A tryptophan sits in a loop of this target, just after a phenylalanine and a proline, forming a greasy patch beside a second loop rich in charged residues. The target is a polymerase nucleotidyl transferase domain-containing protein from an unclassified Treponema, possibly just one domain of it. All structures and binding effects described here were computed, and none was measured.

Target sequence: MTVGGFSEDRWRDIALTVRSVAPVDRIVVFGSRAKGNFREGSDVDLAVEGSAWTLADAEHAKELLEERFFPWSFDVVLPFATANGALSEHIERVGFEIAS

The starting binder, a helical miniprotein of 68 residues: SIREFIRKLKRGEIDDSKDTRRALVRRLYRVLGISDAESDRLLDEGKVDELSREELISIAEFIKRMMQ

A model of the two together, with the target as the first chain:
């Protein structure tokens, strides 16, 4: 069974990779893979919530994910740290949380 | 890793899905400097879905070479 085109095991491995960078409160998948009729081959959009996370951590997570889960590309954003209310509301509305 | 992906693809251990193929080809287009908009158009033509396993291996090997 898949959600957003990946098995639950793959989402768990993605979550583990993100958690290897810094403490994580929550990981939310958003963008096309959260909408349920995503285009095959689409990037994976992740919103990470964690008070210790910096932009450098987000870039590091992106690099680890892209190395580990070749050939998919990942975007890692920290919408809750940047006080971007519109983006945060979008992610809460359309996203799905992956295993923590 | 790309090395592990290539190894698994050669062994038939990778899910050779439409999602996997298109993700690989999108990476190729990015390496070649093709815009995401043009890439979406090329992918929509559907010819990438007809690539053989050997062609996919060749694409992945090329990407690996360009990343070195």
């Amino acid at each position: 069974m898949t959600v957003g085109g990946f098995s639950e095991d793959r989402w768990r491995d993605i979550a583990l990779t993100v958690r290897s960078v810094a403490p994580v409160d929550r990981i939310v998948v958003f963008g096309s893979r959260a909408k349920g009729n995503f285009r095959e081959g689409s990037d994976v959009d992740l919103a990470v919530e964690g008070s210790a996370w910096t932009l450098a951590d987000a870039e590091h997570a992106k690099e680890l994910l892209e190395e580990r889960f070749f050939p998919w590309s990942f975007d890692v954003v920290l919408p809750f740290a940047t006080a971007n209310g519109a983006l945060s509301e979008h992610i809460e509305r359309v996203g799905f949380e992956i295993a923590s | 890793s790309i090395r592990e992906f290539i190894r698994k693809l050669k062994r038939g251990e990778i899910d050779d899905s439409k999602d996997t193929r298109r993700a690989l080809v999108r990476r190729l287009y990015r390496v070649l400097g093709i815009s995401d908009a043009e890439s979406d158009r090329l992918l929509d033509e559907g010819k990438v879905d007809e690539l053989s396993r050997e062609e996919l291996i060749s694409i992945a090997e090329f990407i690996k070479r360009m990343m070195q």

In the starting model, the binder's second helix lay across the target's F70, P71 and W72 and reached toward its R33, E40 and D43. Each round tested a mutation in the parent sequence, the best design up to that point.

Round 1 changed T to V at position 20, in the second helix, and the design ranked far better. Both side chains packed against the target's W72. Valine replaces threonine's hydroxyl with a methyl group, which probably suits the aromatic ring better. The binder's R26 also gained a hydrogen bond to the backbone of target G41. V20 joined the parent sequence.

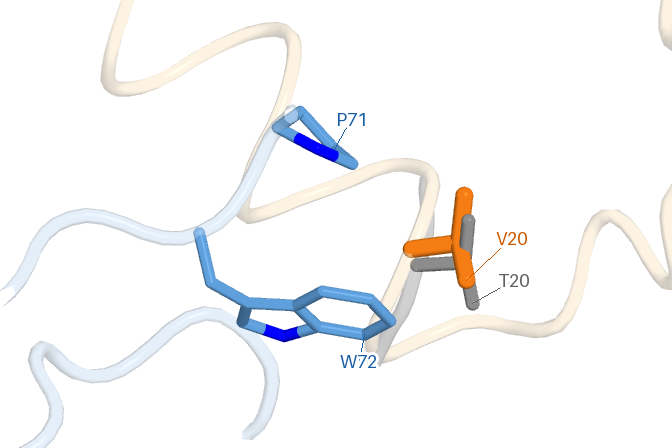
T to V at position 20 beside P71 and W72, with the old side chain in gray, the new one in orange and target residues in blue. Each close-up shows one of several predicted models, with close polar atoms joined by dashes; the text follows the consensus of the predictions, so the two can differ.

In round 2, F to Y at position 5, in the first helix, had a negative predicted effect. Tyrosine rested on the target's F70 and P71 just as phenylalanine had. The contacts do not explain the loss, though the added hydroxyl may be unwelcome on so nonpolar a patch.

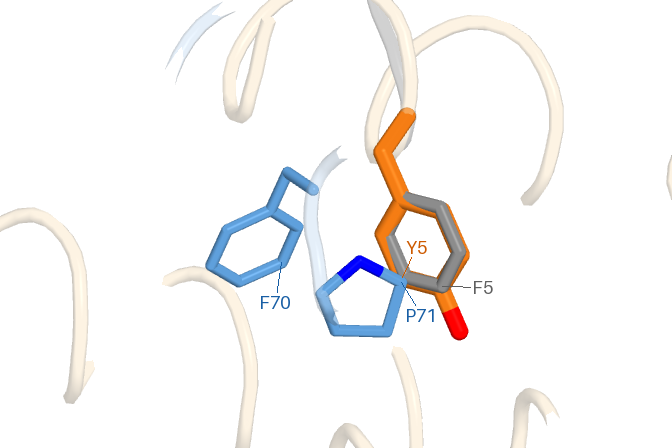
F to Y at position 5, with the target's F70 and P71.

Round 3 tried D to I at position 19, and the modelled interface deteriorated sharply. This second-helix aspartate had formed a salt bridge with target R33, hydrogen-bonded to W72 and the G41 backbone, and packed against E40 and W72. Isoleucine can make none of those polar bonds, and the variant could not be placed reliably.

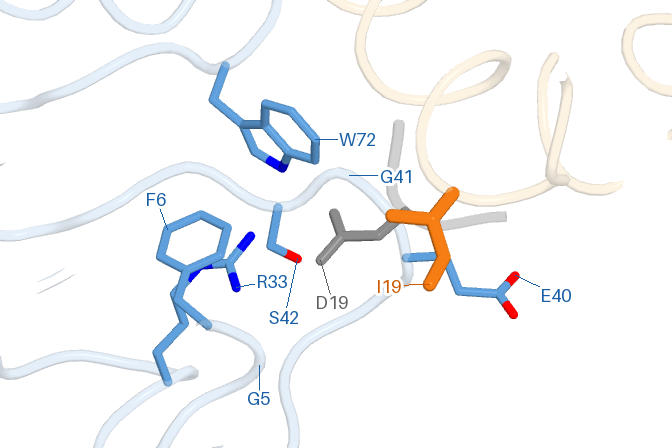
D to I at position 19, among target residues including R33, E40, G41 and W72.

With R to L at position 22, round 4 ranked worse. Old and new side chains both lay against the target's E40. Although arginine formed no salt bridge there, its positive charge plausibly made it a better neighbor for glutamate.

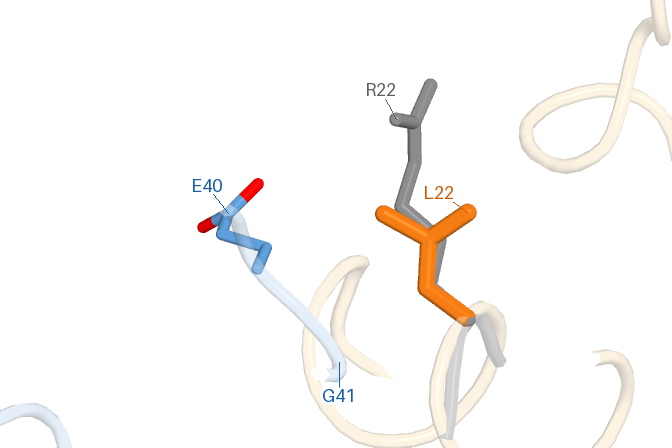
R to L at position 22, near the target's E40 and G41.

Round 5 put in D to K at position 19, with a strongly negative predicted effect. Aspartate's polar network gave way to an uncertain binding pose. Lysine would bring a positive charge toward the target's R33, likely turning attraction into repulsion.

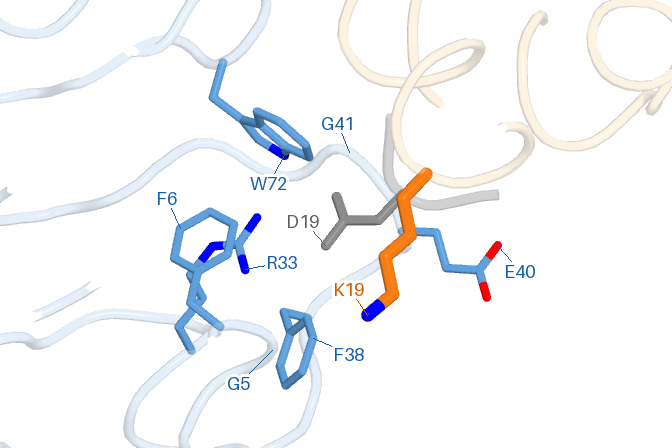
D to K at position 19, among target residues including R33, E40, G41 and W72.

The modelled interface deteriorated in round 6, with R to Y at position 30. Farther along the second helix, arginine had made a salt bridge with the target's D43 and a hydrogen bond with S73. Tyrosine held no lasting contact, suggesting that this spot needs arginine's long reach and polar tip.

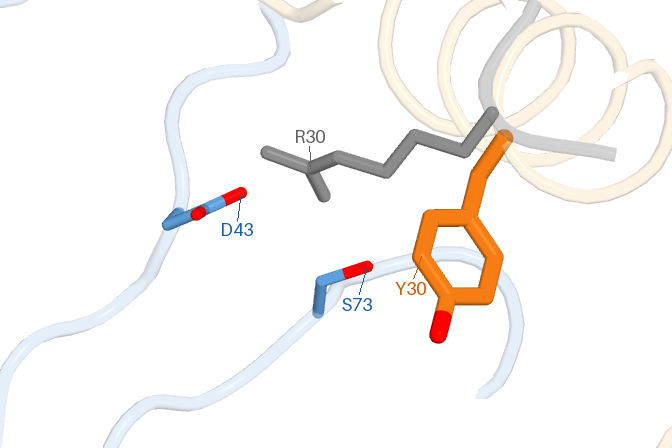
R to Y at position 30, with the target's D43 and S73.

Round 7, S to R at position 1, ranked worse. The binder's first residue kept its backbone hydrogen bond to the backbone of target E67, so the new side chain added no contact. Elsewhere, binder R22 came close to target R39, and those like charges may have contributed to the loss.

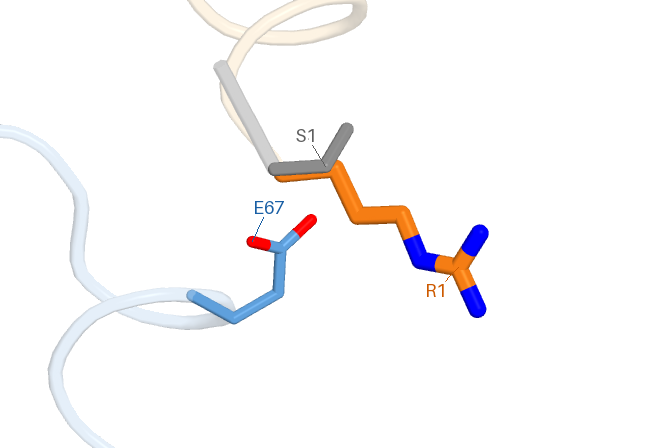
S to R at position 1, beside the target's E67.

For F to V at position 5 in round 8, the predicted effect was strongly negative. Phenylalanine had covered the target's F70 and P71, whereas the valine variant found no dependable pose. Together with the tyrosine result, this suggests that the position needs both bulk and a fully nonpolar surface.

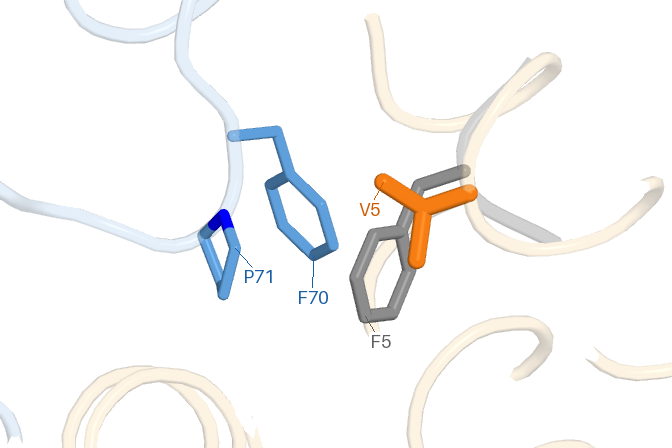
F to V at position 5, with the target's F70 and P71.

Round 9 made the mutation V to L at position 20, and the modelled interface improved. Valine had touched only the target's W72, while the longer leucine reached P71 too. That broader nonpolar contact seems to have outweighed a new close approach between positive charges, binder R26 and target R39. L20 was carried into the parent sequence.

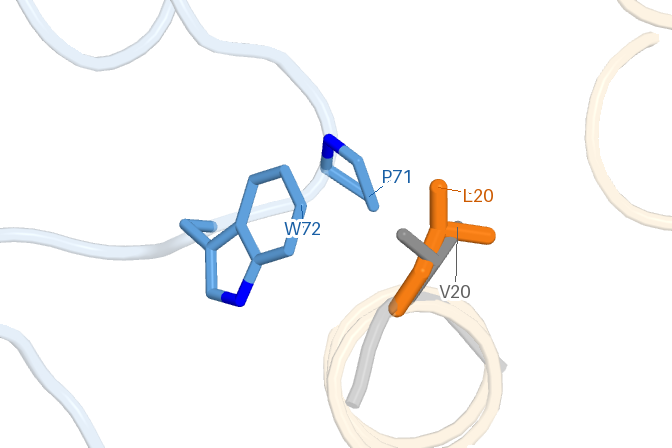
V to L at position 20, with the target's P71 and W72.

Next, L to E at position 20 ranked far worse in round 10. Leucine's packing on the target's P71 and W72 was replaced by an unreliable pose. Pressing a carboxylate against those rings would probably strip it of water with little in return.

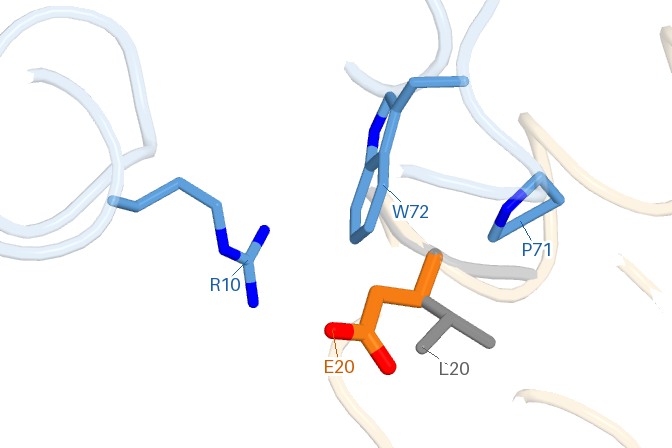
L to E at position 20, overlaid on the parent's pose, with the target's R10, P71 and W72.

In round 11, D to Y at position 19 made the modelled interface deteriorate badly. By now the aspartate also touched the target's F38, but an aromatic replacement yielded no trustworthy pose. Tyrosine lacks the charge to pair with R33 and is probably too bulky for the space.

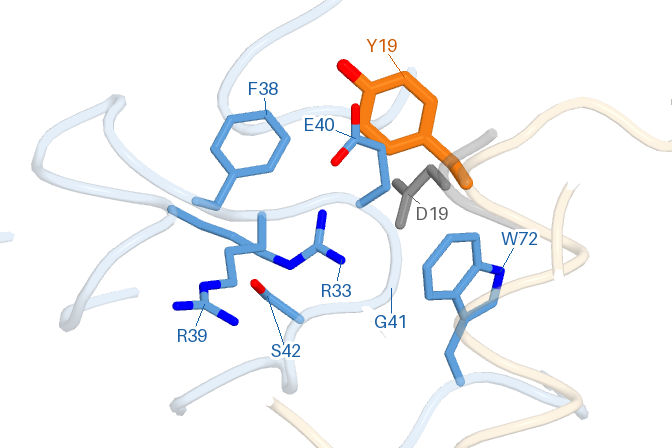
D to Y at position 19, among target residues including R33, F38, G41 and W72.

Round 12 tested R to M at position 30, and the predicted effect was strongly negative. In this parent, arginine no longer bridged to the target's D43 but still hydrogen-bonded to S73. Methionine, like tyrosine, made no stable contact, so a long side chain alone appears insufficient.

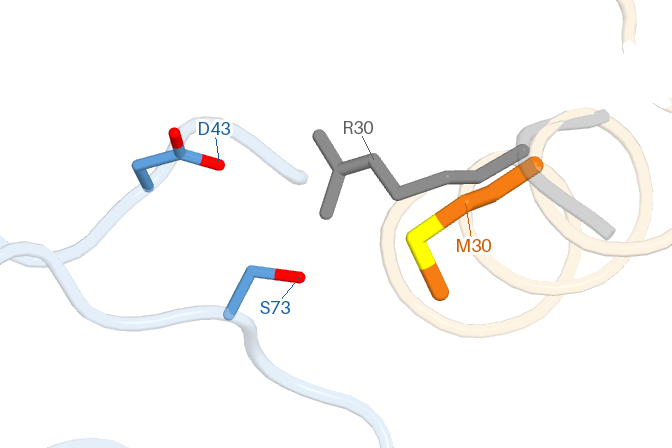
R to M at position 30, with the target's D43 and S73.

The mutation in round 13, A to F at position 23, ranked far worse. Alanine had nestled against the target's P71 and W72 from the middle of the second helix. With phenylalanine the pose became uncertain, most likely because the ring had no room between helix and loop.

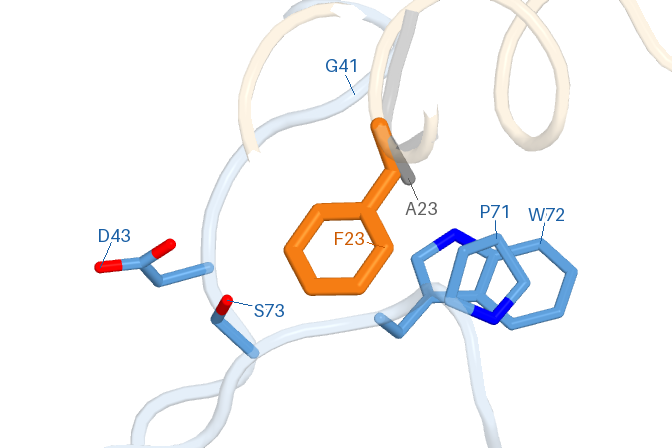
A to F at position 23, overlaid on the parent's pose, with target residues including P71, W72 and S73.

Round 14 introduced D to E at position 19, and the modelled interface deteriorated markedly. Glutamate kept the salt bridge to target R33, the hydrogen bonds to G41 and W72 and the contact with E40, but lost the packing on F38 and W72. Binder K18 gained a salt bridge to E40 and binder A23 touched G41, without making up the loss. Length therefore seems to matter here as well as charge.

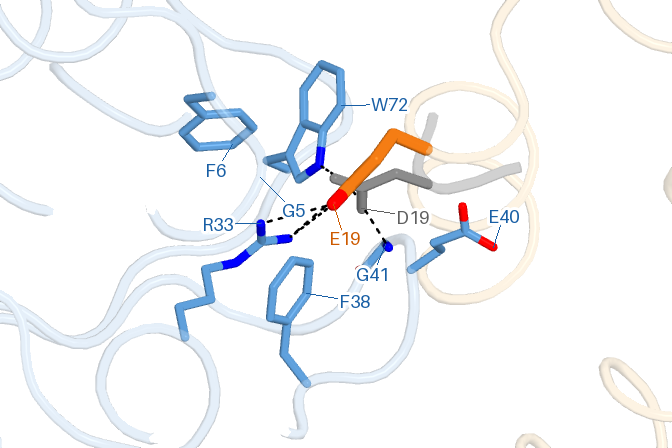
D to E at position 19, among target residues including R33, F38, G41 and W72.

In round 15, D to Q at position 44, in the third helix, ranked about the same. The salt bridge to the target's R39 disappeared, as did binder D40's contact with that arginine, suggesting that these contacts contributed little. The parent sequence kept D44.

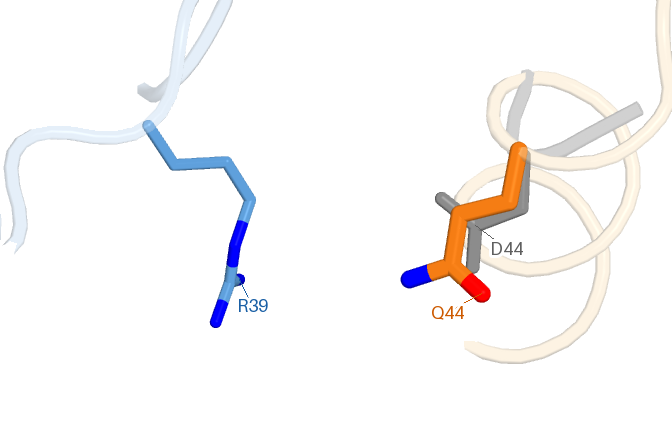
D to Q at position 44, near the target's R39.

Round 16 swapped L to M at position 24, in the second helix, with a negative predicted effect. Both residues packed on the target's F70 and P71, so the contacts leave the difference unexplained. Leucine's branched, less flexible shape may simply fit better.

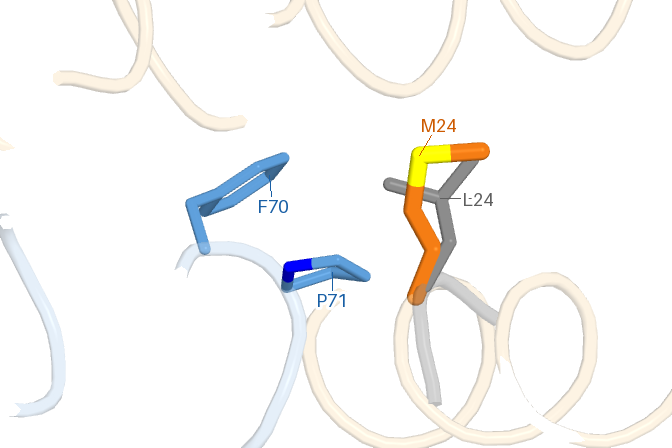
L to M at position 24, with the target's F70 and P71.

The best design came from round 9 and differed from the start only by T to L at position 20, reached by way of valine. It ranked far better than the starting binder, and its interface was predicted with confidence.

Final sequence: SIREFIRKLKRGEIDDSKDLRRALVRRLYRVLGISDAESDRLLDEGKVDELSREELISIAEFIKRMMQ

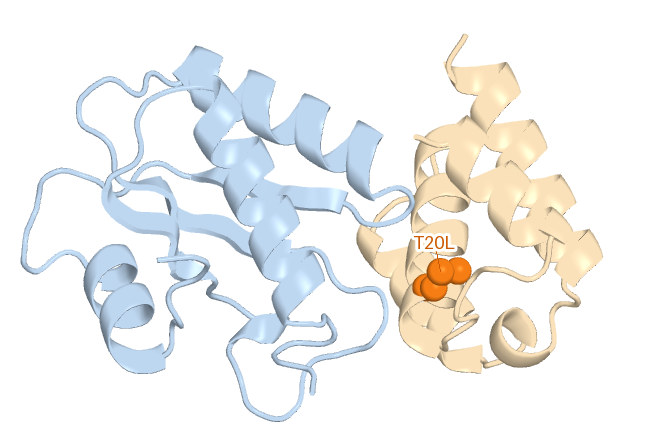
The final complex, with the target in pale blue, the binder in pale orange and the changed side chain as orange spheres.

For this target, the predictions favor a close nonpolar fit over its F70, P71 and W72. On the binder, that means leucine at positions 20 and 24, phenylalanine at 5 and a small residue such as alanine at 23. Beside that patch, they favor aspartate specifically at 19, linking the target's R33, G41 and W72, along with arginine at 30 toward S73 and at 22 beside E40. The salt bridge from position 44 appears dispensable. The predictions argue against a polar or acidic side chain at 20, a large ring at 23, a smaller or hydroxyl-bearing residue at 5, arginine at 1, and replacing D19, even with glutamate.